The target is a Mut7-C RNase domain-containing protein from the archaeal order Acidilobales, and the sequence used here may be just one domain of it. The binding site is a helical surface where hydrophobic side chains lie among arginines and a lysine.

Target sequence: MQQSNKFIVDAMLGTLAKWLRMMGYDTLYSKSYNDAQILSIAARTGRIIITSDKGLHRRAEKLKLKAVLLPEVDVARNLARLASEGLIELRADPSISRCPICNGPLREVTDKNIIRGRVPPGALARYGKFYVCVKCGHVYWEGGHWNNIRKIVNDARMLVQSSKVISENDEKSP

The starting design, an 82-residue minibinder: NKMKKIIRKILKFLKFLLKITDKIMAFLLKIYLKLMKYYEEKGDEKMVKKVNDTLFPIIAFLADIDDKIEDKAKYYYKLLNQ

Modelled complex:
């Protein structure tokens, strides 16, 4: 039995929501969700709330909902924090990604004629693998956003590793 | 002294209120989830929206009230330990 965690992210953490989707995590996000909507969706779906708002986090705790308080906005630090808590795996694999815009599933394009005119001609000539969101129709490829996700995943992995080294030094120090 | 006795009585009352609000929130949330599941399975979108728009805001409001009561209790606890 394998289940990936599912998330709902508050309005202030939209960039984090996009990267979670690109890592393959089903992540609900909207600038129009108010706190009550986030709480009600989490209560109904069992999704983990990710928020920078202490008030929302406290209300989630009072309702015995799963929630993580991330007061920082730095994406790599937030991803490292989530990975350190065992909530996500840090991965950059386009074949398991979700659409960063609408959270829809991606499908590999087997016929490039389907996407001709929807992708810059230079990208079509340079890259071999393209993915289309089945829900919103946006097209993605490994050269653009995927270099950025590899960098952020690597940065987060290094932050996780640095955290382990610091913890070991604190234990030996006293 | 008399002041610490009064503070202890206030704390006892606030803890009692927290116990009550916690029970009411748990009960209403249980009802909310059962109603939402029931109407979602029936495909009754009007009742799903009505339950979500009426009942859940009450539950969220109680969570805010519970939080404020707890903050008050923390305040008086600090006064007792001066």
């Amino acid at each position: 039995m394998q289940q990936s965690n599912k998330f709902i992210v508050d309005a202030m953490l939209g960039t984090l929501a996009k990267w979670l989707r690109m890592m393959g995590y089903d992540t609900l996000y909207s600038k129009s969700y108010n706190d009550a909507q986030i709480l009600s969706i989490a209560a109904r779906t069992g999704r983990i709330i990710i928020t920078s708002d202490k008030g929302l986090h406290r209300r989630a705790e009072k309702l015995k909902l799963k929630a993580v308080l991330l007061p920082e906005v730095d994406v790599a630090r937030n991803l490292a924090r989530l990975a350190s808590e065992g909530l996500i795996e840090l991965r950059a694999d386009p074949s398991i990604s979700r659409c960063p815009i609408c959270n829809g599933p991606l499908r590999e394009v087997t016929d490039k004629n389907i996407i001709r005119g929807r992708v810059p001609p230079g990208a079509l000539a340079r890259y071999g693998k393209f993915y289309v969101c089945v829900k919103c129709g946006h097209v993605y490829w490994e050269g653009g956003h995927w270099n950025n996700i590899r960098k952020i995943v690597n940065d987060a992995r290094m932050l996780v590793q640095s955290s382990k080294v610091i913890s070991e030094n604190d234990e030996k120090s006293p | 002294n008399k002041m610490k006795k009064i503070i202890r009585k206030i704390l006892k009352f606030l803890k009692f209120l927290l116990k009550i609000t916690d029970k009411i929130m748990a009960f209403l949330l249980k009802i909310y989830l059962k109603l939402m599941k029931y109407y979602e399975e029936k495909g009754d979108e009007k009742m799903v929206k009505k339950v979500n728009d009426t009942l859940f805001p009450i539950i969220a409001f109680l969570a805010d009230i519970d939080d404020k009561i707890e903050d008050k209790a923390k305040y008086y606890y600090k006064l007792l330990n001066q």

Nothing here has been made or tested in a laboratory, so every structure and binding effect is a prediction.

The binder presents two helices. On helix 1, Y32, L33, M36 and E40 gather around target R44. On helix 2, F56 rests against target L39 and S40, I59 and A63 meet target L63, and the acidic D64, D66, D67, E70 and D71 face target R58, R59 and K62. Each round changes the parent sequence, meaning the best design so far, and is compared with it.

Round 1 makes the changes L29->W/D71->W. Binder L29, on helix 1, only grazes target A43 and L63, while D71 forms a salt bridge with target R58. Predicted affinity is much lower, and the model cannot place the binder reliably. Tryptophan may be too bulky at 29, or the acid at 71 may be missed, but a paired change cannot separate these possibilities.

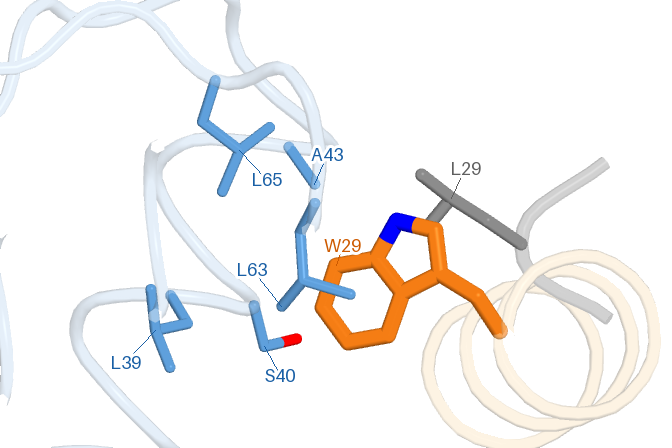
L29->W near target L39, S40, A43, L63 and L65, with the old side chain in gray, the new one in orange and target residues in blue. In every panel, a dashed line is a polar contact in that particular model; the text goes by what most predictions agree on, which may be fewer bonds.

Round 2 tries L79->K, near the end of helix 2, where the leucine has no regular contact with the target. The predicted effect is neutral, and the parent stays. The lysine makes no lasting contact either, which probably explains why such different side chains are interchangeable here.

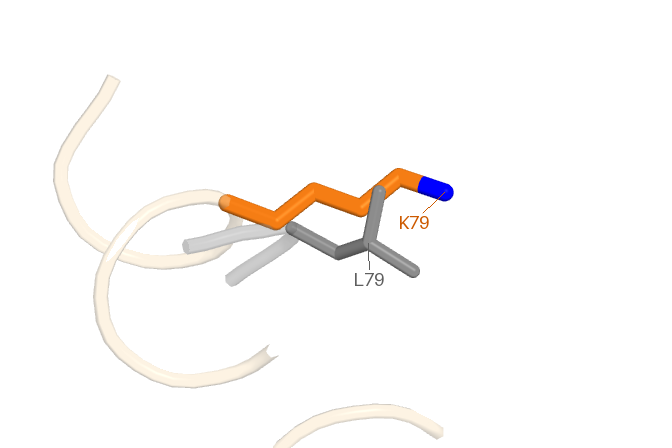
L79->K, with no target residue near enough to be drawn.

Round 3 introduces M36->R, replacing a binder methionine that lies against target R44. The modelled interaction gets far weaker, and no dependable binding arrangement emerges. Methionine offers a flexible, neutral surface for an arginine to rest on, whereas a second arginine would be expected to repel it.

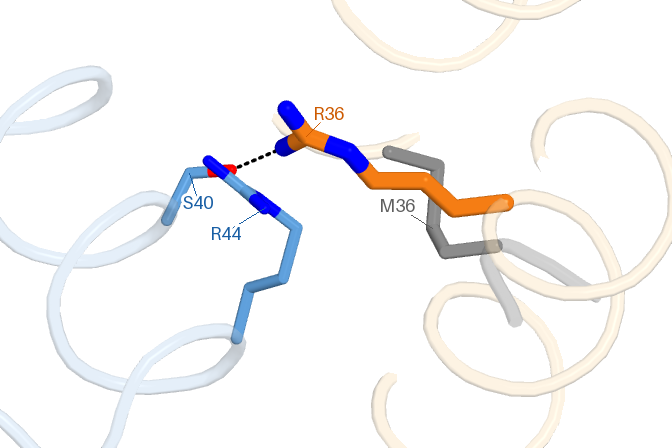
M36->R beside target S40 and R44.

Round 4 combines M36->Q/E40->H. Both original residues engage target R44, the methionine by packing and the glutamate through a salt bridge. The variant is inferior by the score. Q36 still leans on R44, but H40 has no consistent partner, and binder L33 loses its contact with that arginine. The cluster around R44 seems to loosen, although neither change can be blamed individually.

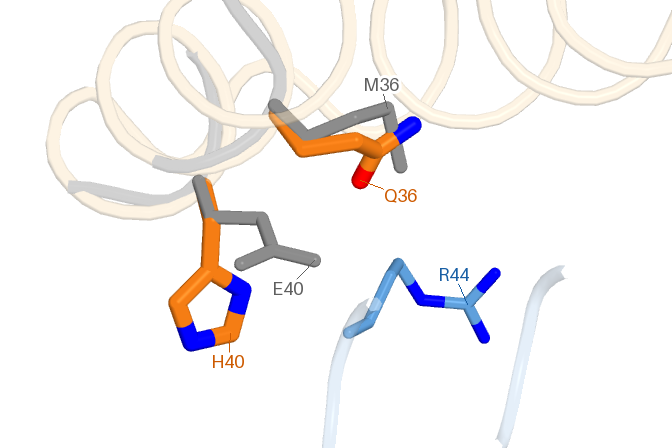
M36->Q/E40->H beside target R44.

Round 5 tests A63->Y on helix 2, where the binder's small alanine sits against target R59 and L63. The modelled interface deteriorates sharply, leaving the binder's position uncertain. An alanine that already reaches the target implies a narrow gap, and a tyrosine ring probably cannot fit without pushing the helices apart.

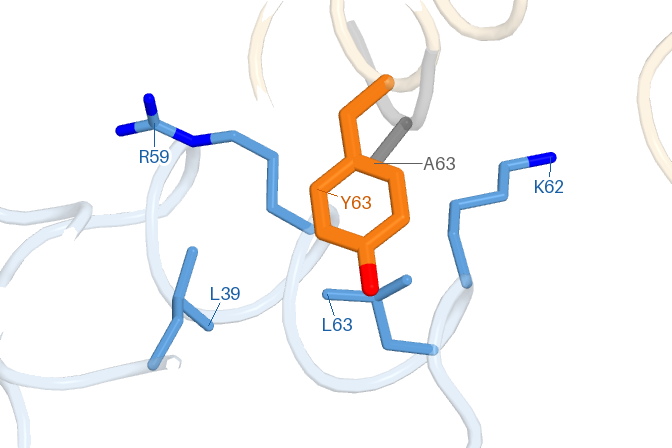
A63->Y overlaid on the parent's pose, with target L39, R59, K62 and L63.

In round 6 the change is D67->A, removing a helix 2 aspartate that forms a salt bridge with target R58. Predicted affinity is higher, and the variant becomes the parent sequence. A67 packs against R58, with a backbone hydrogen bond to it as well, and binder E70 picks up a salt bridge to the same arginine. A charged group is costly to strip of water, so this position may suit nonpolar packing while a neighboring acid handles the charge. Alanine also favors a helix more than aspartate does.

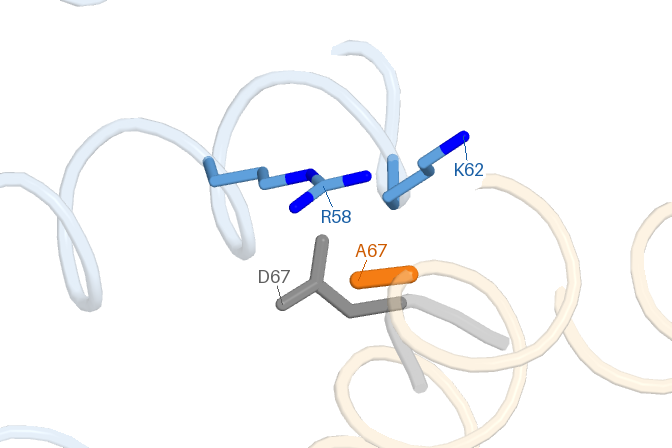
D67->A beside target R58 and K62.

Round 7 pairs I59->D/E70->L. Binder I59 contacts target L63, and E70 now bridges to target R58 and K62. The predicted effect is strongly negative, with no trustworthy model of the complex. Either change could be responsible, since one puts a charge beside a leucine and the other takes an acid away from basic partners.

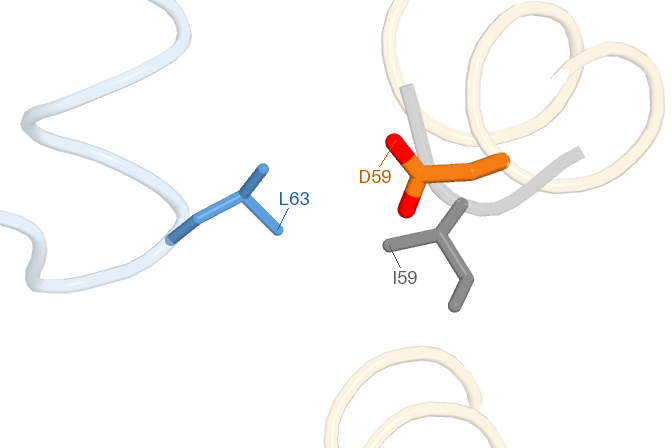
I59->D overlaid on the parent's pose, with target L63.

Round 8 applies A67->I/K72->I. Binder A67 has its packing and backbone hydrogen bond with target R58, while K72 has no stable target contact. The modelled interaction gets stronger, and both changes are carried forward. I67 lies against target R58, R59 and K62, whereas I72 stays out of the interface. Elsewhere, binder I59 eases away from target L63, and binder A63 from target R59.

Arginine and lysine carry their charges on hydrocarbon stems, which an isoleucine can pack against. That makes position 67 the likelier source of the gain, but the round does not isolate it, and I72 could act through the binder's own fold.

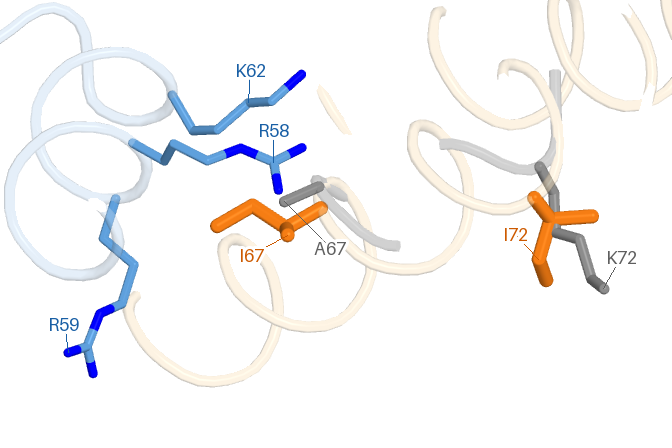
A67->I/K72->I, with target R58, R59 and K62.

Round 9 brings F56->Y/I59->L. Binder F56 sits on target L39 and S40, and I59 now only brushes target L63. By the score the variant is far inferior, and its binding mode is unresolved. The added hydroxyl may lack room or a hydrogen-bond partner, or leucine's different branching may disturb the fit. Even chemically conservative substitutions can be costly together.

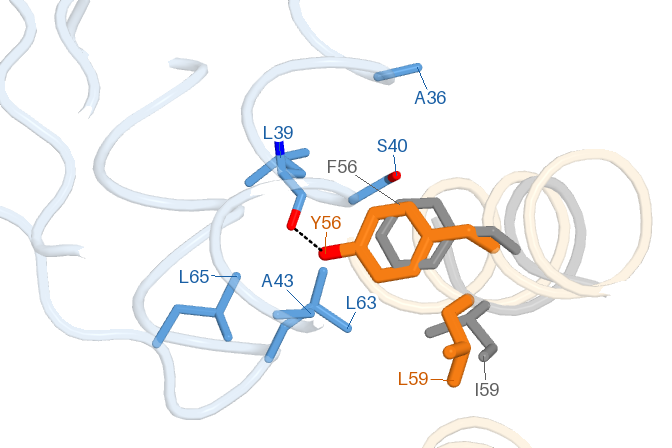
F56->Y/I59->L among target A36, L39, S40, A43, L63 and L65.

Round 10 makes I59->F/I67->D. Binder I59 has just its glancing contact with target L63, while I67 spans target R58, R59 and K62. Predicted affinity is far lower, and the binder finds no convincing placement. Aspartate would give up the nonpolar packing at 67. However, the starting design docks with an aspartate there, so crowding by F59 may well contribute.

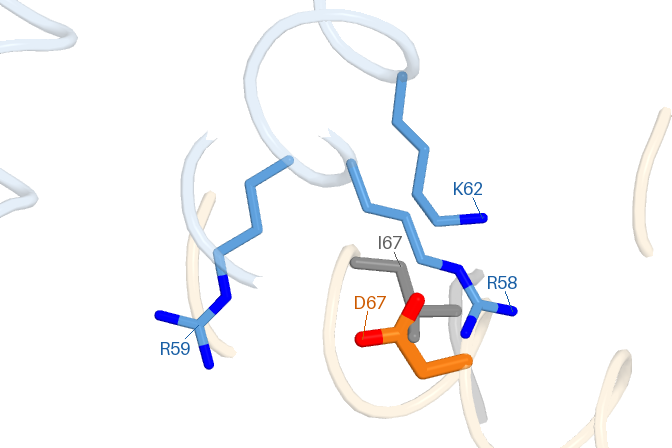
I67->D beside target R58, R59 and K62.

Round 11 applies M36->R to the current parent, whose methionine still rests on target R44. The modelled interface deteriorates greatly. This time the contacts can be read: R36 packs against R44, bringing like charges together, and binder E40 loses its salt bridge to R44. This supports the repulsion proposed in round 3 and shows that contact alone does not make a pairing favorable.

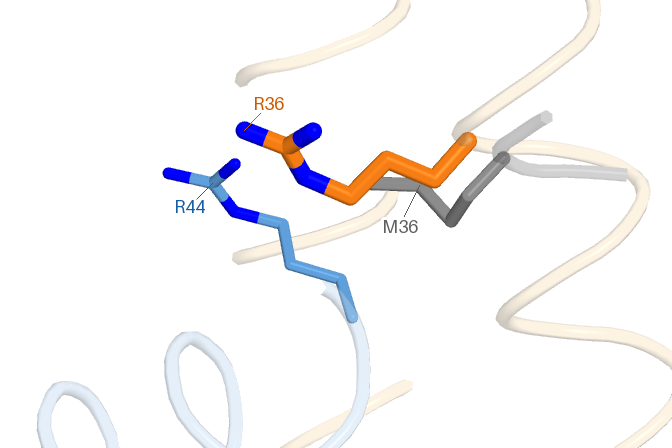
M36->R beside target R44.

Round 12 tries A60->L, at a helix 2 position where alanine makes no sustained target contact. The predicted effect is positive, and L60 joins the parent sequence. The leucine reaches target A36 and L39, although binder A63 loses its packing against target L63. The longer side chain appears to cover hydrophobic surface that alanine leaves unused. Compare round 5, where the alanine being enlarged is already touching the target.

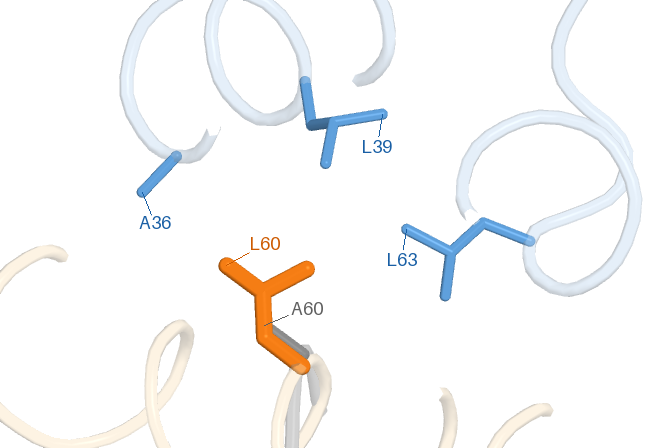
A60->L near target A36, L39 and L63.

Round 13 tests L33->A, shortening a helix 1 leucine that contacts target A43 and R44. The modelled interaction gets weaker. A33 no longer keeps contact with the target, and although binder L29 and A63 now settle against target L63, this does not make up the difference. The leucine's reach seems to matter.

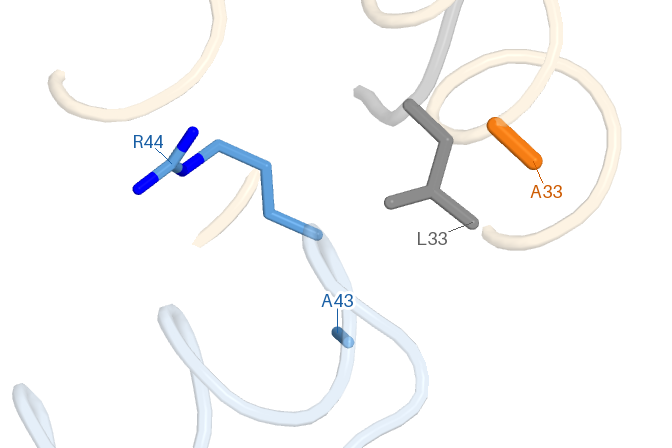
L33->A near target A43 and R44.

Round 14 introduces M25->D on helix 1, where the methionine in this parent lies against target K62 and L63. Predicted affinity is essentially unchanged, so M25 is kept. The aspartate only skims target L63, while binder A63 regains contact with that leucine. The methionine's packing may contribute little, or the adjustment may compensate for its loss.

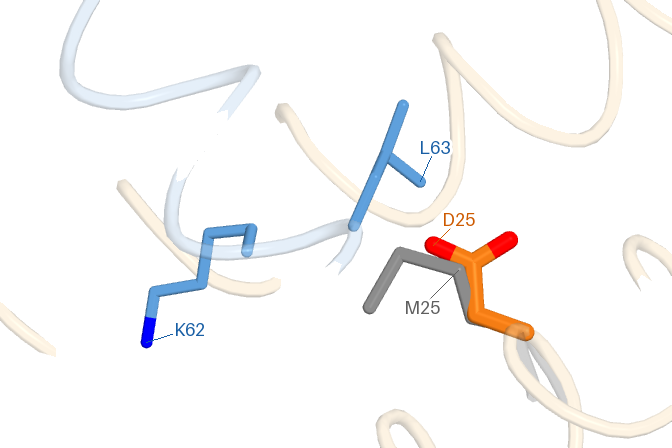
M25->D near target K62 and L63.

Round 15 combines E40->K/L60->R. Binder E40 is paired with target R44, and L60 covers target A36 and L39. The result is inferior by the score. K40 has no persistent contact, R60 still packs on A36 and L39, and binder A63 again meets target L63. Both changes add positive charge facing an already basic site, and arginine is a less natural partner for hydrophobic residues. Their separate costs are unknown.

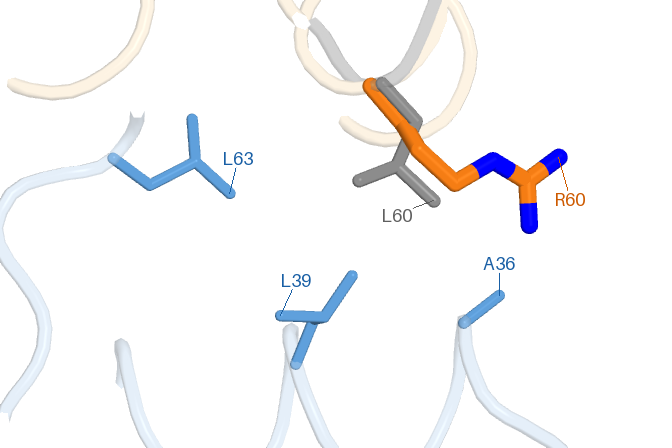
L60->R near target A36, L39 and L63.

Round 16 makes E40->D, shortening the binder acid that bridges to target R44. The modelled interaction is about as strong as before, and the parent retains E40. D40 has no steady contact with the target, so the direct salt bridge appears dispensable. This suggests that its loss alone does not explain rounds 4 and 15. A nearby negative charge may be enough, or the accompanying changes in those rounds may account for the declines.

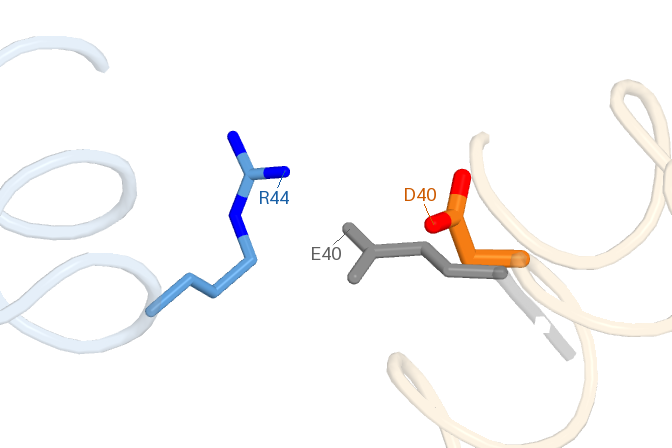
E40->D near target R44.

Round 17 tries L33->F, putting an aromatic ring in place of the binder leucine that meets target A43 and R44. Predicted affinity is lower. F33 keeps the contact with A43 but not with R44, binder E40 loses its salt bridge, and binder L29 comes to rest on target L63. Since alanine also fares worse here, the position seems to favor leucine's particular size and shape.

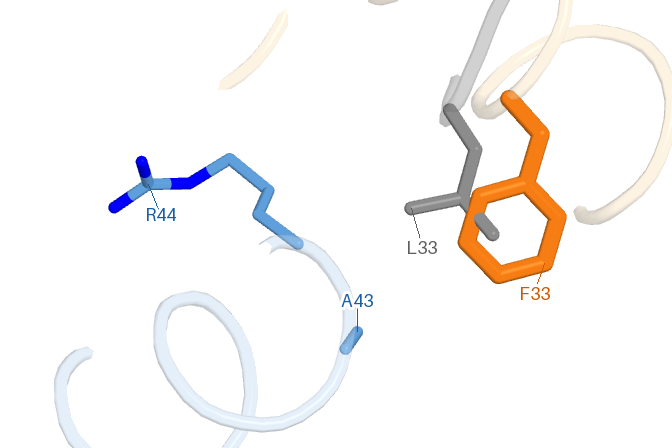
L33->F near target A43 and R44.

The best design overall is the one from round 12, which differs from the start by A60->L/D67->I/K72->I. Its predicted affinity is much higher than the starting design's, and its interface is modelled with confidence.

Final sequence: NKMKKIIRKILKFLKFLLKITDKIMAFLLKIYLKLMKYYEEKGDEKMVKKVNDTLFPIILFLADIDIKIEDIAKYYYKLLNQ

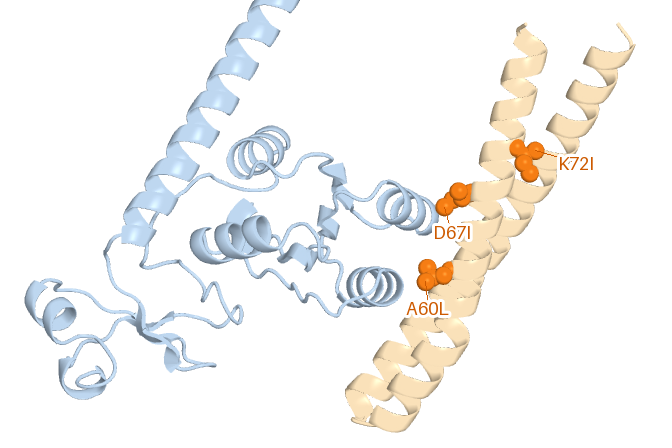
The final complex, with the target in pale blue, the binder in pale orange and the side chains that differ from the start as orange spheres.

For this target, the predictions favor well-fitted nonpolar packing bordered by acids. On binder helix 1, they favor leucine at 33 against target A43 and R44, and a neutral side chain such as methionine at 36, with Y32 packing on and hydrogen-bonding to R44. Either acid serves at 40. On helix 2, F56 and L60 cover the patch formed by target A36, L39 and S40, position 63 is best kept small, and a nonpolar residue at 67 suits the stems of target R58, R59 and K62. Binder D64, D66, E70 and D71 pair with those charges, though none is tested by a change of its own.

The predictions disfavor arginine at binder position 36, a large ring at 63, and both shrinking and enlarging L33. Added positive charge at 40 and 60 together is also unfavorable. Every variant that alters binder L29, F56 or I59 fares much worse, but always with a second change, so these positions call for caution without establishing a rule. Binder positions 25 and 79 appear more forgiving, each accepting a charged replacement with little predicted effect.